Q: The binder covers a largely hydrophobic patch of helices and a neighbouring strand on a bacterial HTH-like domain-containing protein.

The target sequence is: MTEKDLGKILKEMHDKAEEGFESTNILLFGIEFAQIILKQNYKSTNIVRASGLHPSYSIELRKGVKLSKFVRPI

The starting minibinder, 77 residues long, is: SDLEMHRVMQRAYDLFRSYLPPPGSSRAEERRARRAGYAEAKRRFGDELSEALLMVLSFAPGFEVIPEEEFIARLNQ

The predicted pose of the binder on its target:
Amino acid sequence: MTEKDLGKILKEMHDKAEEGFESTNILLFGIEFAQIILKQNYKSTNIVRASGLHPSYSIELRKGVKLSKFVRPI
Amino acid sequence: SDLEMHRVMQRAYDLFRSYLPPPGSSRAEERRARRAGYAEAKRRFGDELSEALLMVLSFAPGFEVIPEEEFIARLNQ
Repeated sequence: MTEKDLGKILKEMHDKAEEGFESTNILLFGIEFAQIILKQNYKSTNIVRASGLHPSYSIELRKGVKLSKFVRPI
Repeated sequence: SDLEMHRVMQRAYDLFRSYLPPPGSSRAEERRARRAGYAEAKRRFGDELSEALLMVLSFAPGFEVIPEEEFIARLNQ
């Protein structure tokens, strides 16, 4: 799974969000894909660039990756 | 510290879960309950947790806060 693949998924998750929940879905993406991002040393800026979303979303994506240590899937 | 943040997150998560309706409730009931839980968690923990994090805990299904014993074990790795 490449940074380009992750960018497509990020775009899809963002576009499926209800109005006002776009940042919430970016955080959820970061939590869900944290292991891949960290293991491969991928860059949040590259993933967001590949998504076509505004570059400032890299901040929220990084927060989601960091939050992954506090949560787990049910 | 990460431990202090985890404890705040656990308390906020437990509070939010106390608002969730029984399994089998309608989508409208669940949404109403999640909004009520979010409002209370924001009121009690809004100074310690960001709005984005409160929204994740309140509206994002499929995740739970890691139990403290497991979290502490992960810190020692």

How is each change judged?

A: Structures and outcomes alike come from computation, not measurement. Each change is made to the binder and compared with the best design so far, and only improvements carry forward.

Q: What does Gly62Ile do? This loop glycine forms a backbone hydrogen bond with target Ile74.

A: The modelled interaction stays about the same. Isoleucine keeps that bond, which needs no particular side chain.

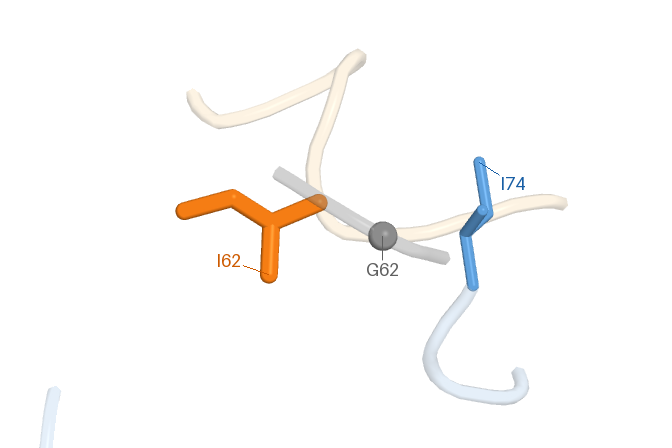
Gly62Ile beside target Ile74, with the old side chain gray, the new one orange and target residues blue. Each close-up shows one of several predicted models, with close polar atoms joined by dashes; some don't hold up in repeat predictions, and the text doesn't count them.

Q: Phe63, in the binder's strand, touches target Leu28, Ile31 and Pro73. What about Phe63Met?

A: There is little difference. Methionine keeps those contacts and adds target Arg72, so a flexible hydrophobic chain seems an adequate substitute.

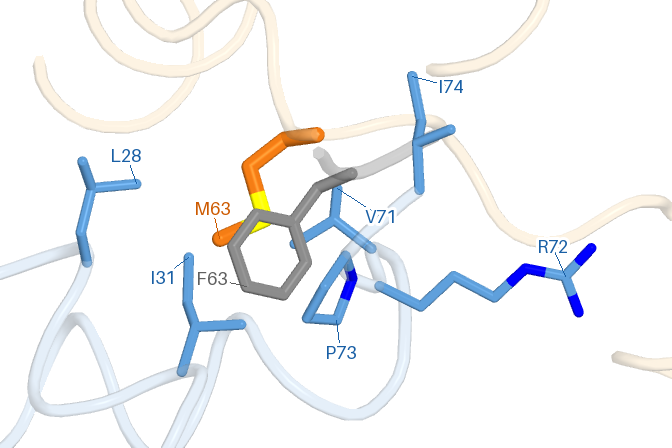
Phe63Met with target Leu28, Ile31, Arg72 and Pro73.

Q: And Phe63His, against the same patch?

A: Again the modelled interaction holds steady. Histidine trades target Ile31 for Val71 and Arg72, perhaps an even exchange.

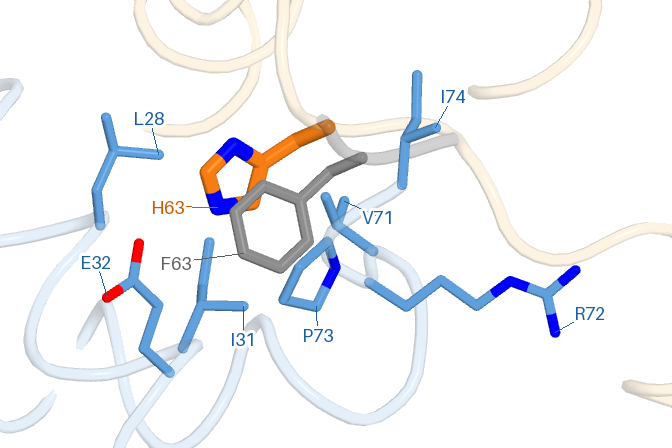
Phe63His with target Leu28, Ile31, Val71 and Arg72.

Q: Val56, in the binder's third helix, rests against target Leu27. How does Val56Asn fare?

A: Predicted strength is essentially unchanged. Asparagine is polar but similar in size, and it still reaches that leucine.

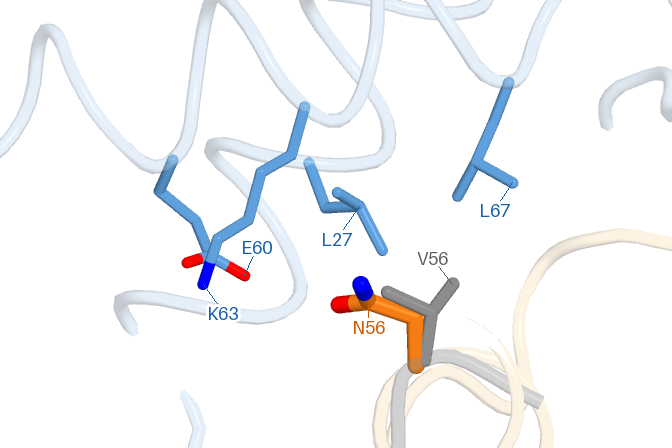
Val56Asn near target Leu27, with the old binder laid onto the new pose.

Q: Met5, in the binder's first helix, touches target Phe70. What follows from Met5Leu?

A: The design does about as well. Leucine, also hydrophobic, meets the same ring.

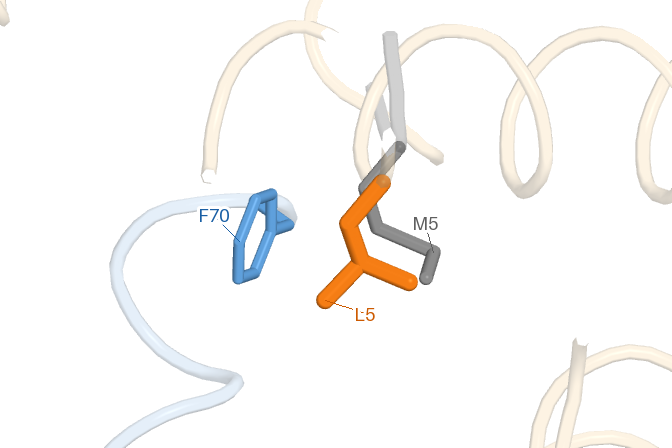
Met5Leu beside target Phe70.

Q: Binder Glu64 makes a backbone hydrogen bond and a salt bridge with target Arg72, and touches target Ile74. What does Glu64Tyr do?

A: It weakens the modelled interaction. Losing the charge pairing is a plausible cause, but the predicted placement is too uncertain to describe tyrosine's contacts.

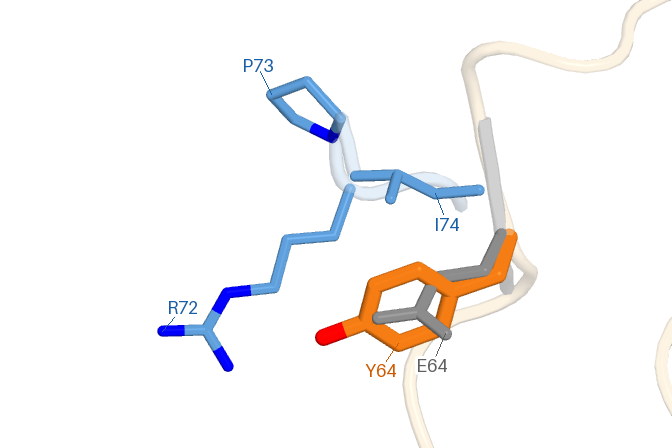
Glu64Tyr with target Arg72, Pro73 and Ile74.

Q: Back at binder Met5, beside target Phe70, what about Met5Gln?

A: The outcome is level with the start. Glutamine only grazes the ring, suggesting that this contact contributes little.

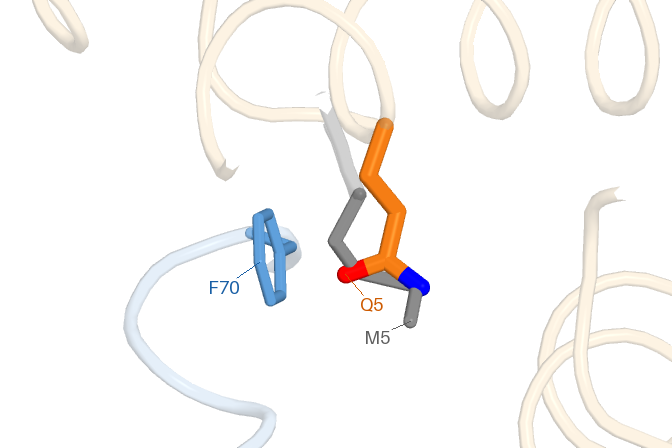
Met5Gln beside target Phe70.

Q: Leu53, in the binder's third helix, lies against target Leu67. What happens with Leu53Met?

A: The modelled interaction gets much stronger, making this the best design so far. Methionine keeps that contact, while binder Val56 gains target Ile31 and binder Phe59 gains target Thr24, and some other contacts lapse. An unbranched chain may let the helix settle more comfortably.

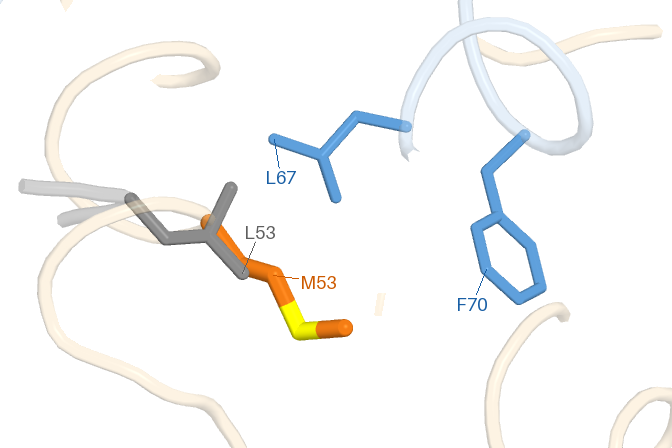
Leu53Met with target Leu67 and Phe70.

Q: With Met53 in place, binder Phe63 still touches target Leu28, Ile31 and Pro73. How does Phe63Trp do?

A: The modelled interaction is weaker. Tryptophan keeps those neighbours and adds target Arg72, so lost contacts are not the explanation. Its bulk may crowd the site.

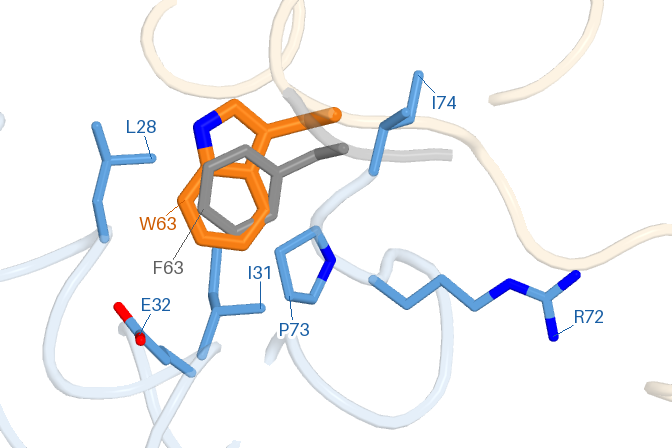
Phe63Trp with target Leu28, Ile31, Arg72 and Pro73.

Q: Ala52, in the binder's third helix, touches target Leu27. What does Ala52Asp bring?

A: No appreciable shift. Aspartate keeps the contact and forms a salt bridge with target Lys63, but also sits near target Glu60. Attraction and repulsion may cancel.

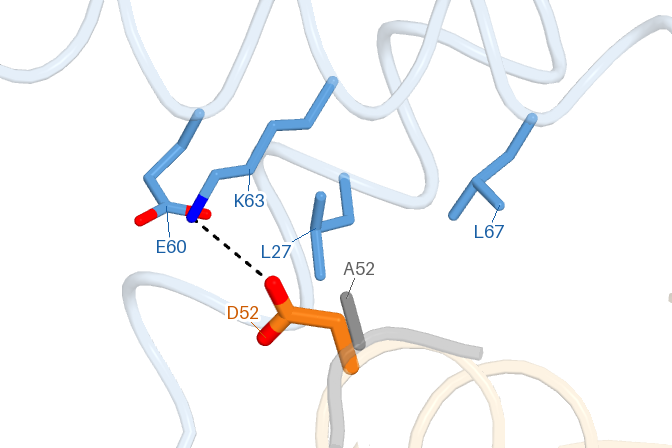
Ala52Asp with target Leu27, Glu60 and Lys63.

Q: Ile66, in a binder loop, lies against target Phe70, Val71 and Arg72, with a backbone hydrogen bond to that phenylalanine. What about Ile66Gln?

A: This makes the modelled interaction weaker. The backbone bond survives but the side-chain packing goes, probably because a polar amide suits this greasy surface poorly.

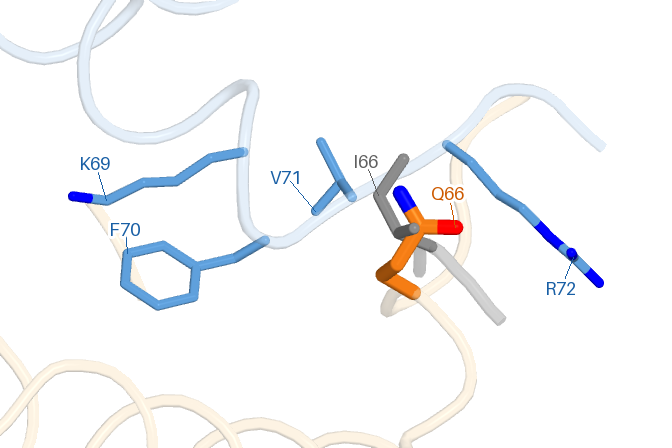
Ile66Gln with target Phe70, Val71 and Arg72.

Q: Arg27, in the binder's second helix, forms a salt bridge with target Glu18. What does Arg27Lys do?

A: Predicted strength hardly moves. Lysine makes no lasting contact with the target, so the bridge appears dispensable.

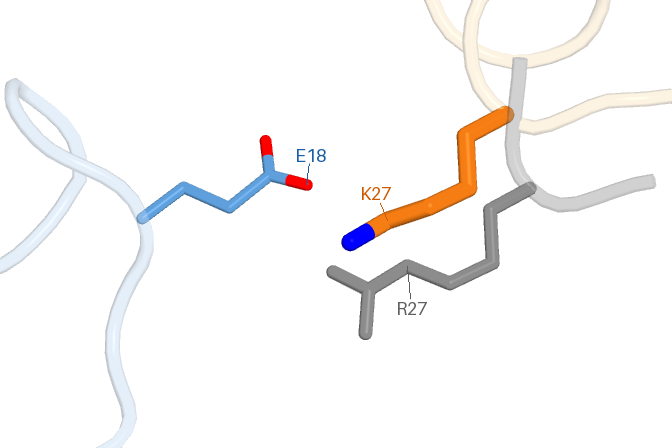
Arg27Lys with target Glu18.

Q: And Ile66Glu, replacing the isoleucine against target Phe70, Val71 and Arg72?

A: The modelled interaction weakens. Glutamate keeps only the backbone bond and forms no salt bridge with the arginine. Apparently nothing makes up for the lost hydrophobic packing.

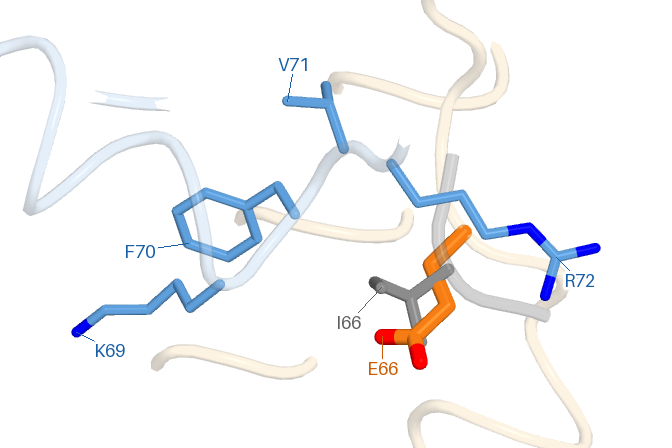
Ile66Glu with target Phe70, Val71 and Arg72.

Q: Met9, in the binder's first helix, touches target Phe70. How does Met9Val fare?

A: It strengthens the modelled interaction and joins Met53 in the best design so far. Valine still meets the ring, which binder Met53 now reaches too, and binder Phe71 gains target Lys69. The shorter side chain may let its neighbours close in.

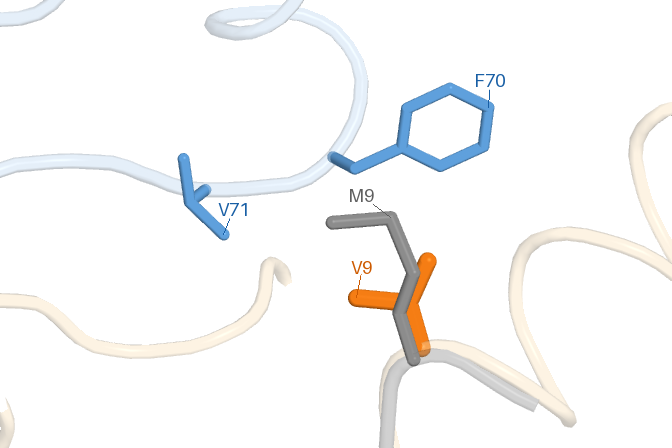
Met9Val with target Phe70 and Val71.

Q: What about Ile66Val, on that same target stretch from Phe70 to Arg72?

A: The result is much the same as before. Valine loses the arginine but keeps the backbone bond and contact with target Phe70 and Val71, which seems to be enough.

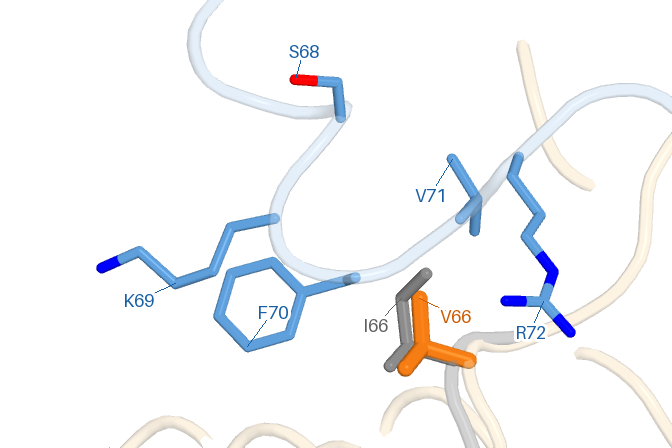
Ile66Val with target Phe70, Val71 and Arg72.

Q: And Ile66Asn, starting from the same isoleucine contacts?

A: The modelled interaction becomes far weaker. Asparagine keeps those contacts and even adds a hydrogen bond to the backbone of target Lys69, though the binder's third helix loses contacts with target Thr24 and Leu28. The contacts alone don't explain so large a drop. Taking a polar amide out of water may cost more than the new bond repays.

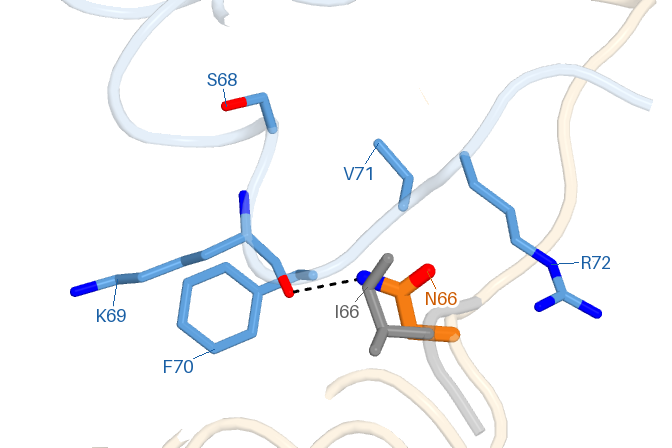
Ile66Asn with target Lys69, Phe70, Val71 and Arg72.

Q: Binder Phe63 now touches target Leu28, Ile31, Arg72 and Pro73. What does Phe63Val do?

A: A much stronger modelled interaction results, and the change is kept. Valine touches only target Val71, but binder Met53 now reaches that residue too, and binder Val56 gains target Leu67. Small, beta-branched valine suits strands and may let the surfaces seat better. That would fit the lack of gain from methionine and histidine and the loss with tryptophan, although those come from earlier versions of the binder.

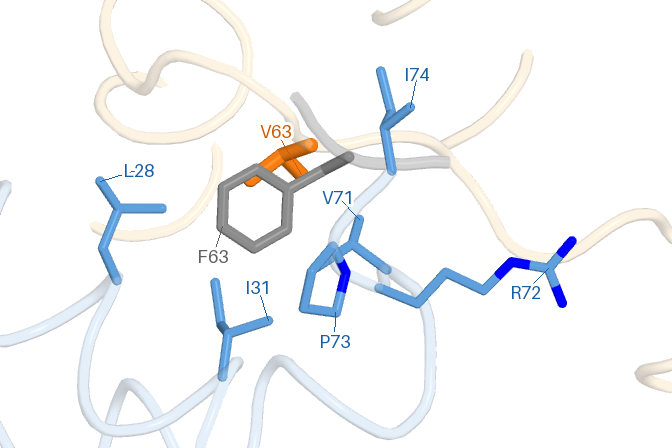
Phe63Val with target Leu28, Ile31, Val71 and Pro73.

Q: Binder Val9 rests against target Phe70. What happens with Val9Phe?

A: The modelled interaction gets much weaker. Phenylalanine touches target Phe70 and Val71, but contacts elsewhere with target Leu28, Leu67 and Lys69 are lost. The ring may wedge the surfaces apart, consistent with valine also outdoing the longer methionine here.

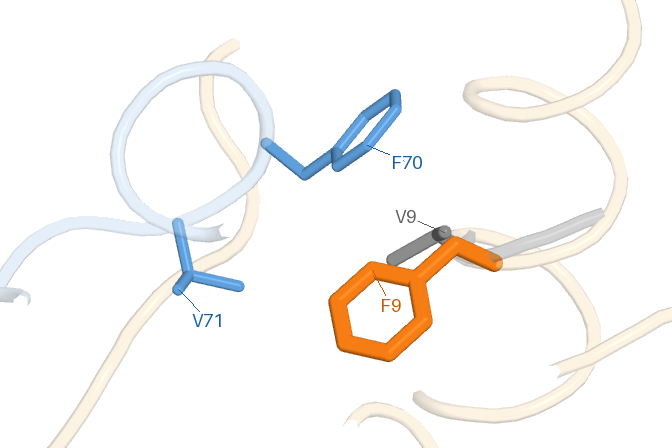
Val9Phe with target Phe70 and Val71.

Q: Which design is best overall?

A: Met9Val+Leu53Met+Phe63Val, whose interface is confidently predicted and whose modelled interaction is far stronger than that of the start.

Its sequence is: SDLEMHRVVQRAYDLFRSYLPPPGSSRAEERRARRAGYAEAKRRFGDELSEAMLMVLSFAPGVEVIPEEEFIARLNQ

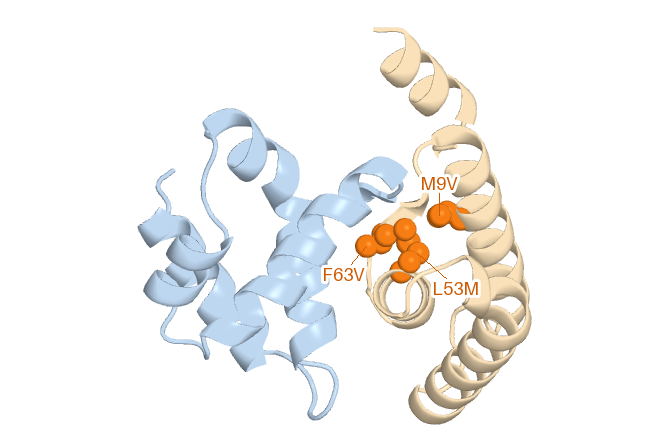
The final complex, with the target pale blue, the binder pale orange and the side chains that differ from the start as orange spheres.

Q: What does this target want from a binder?

A: The predictions favor closely fitted hydrophobic side chains around target Leu67, Phe70 and Val71. On the binder, that means flexible methionine at 53, compact valine at 9 and 63, and isoleucine or valine at 66. The favored design also keeps backbone hydrogen bonds from binder positions 62, 64 and 66 along the target's strand and its flanks, with binder Glu64 paired to target Arg72.

Binder positions 5, 27, 52, 56 and 62 tolerate the changes tried, without predicted gain. The predictions argue against phenylalanine at 9, tryptophan at 63, tyrosine at 64, and polar or charged side chains at 66. On this surface, a side chain that lets its neighbours fit appears to be worth more than one that touches more of the target itself.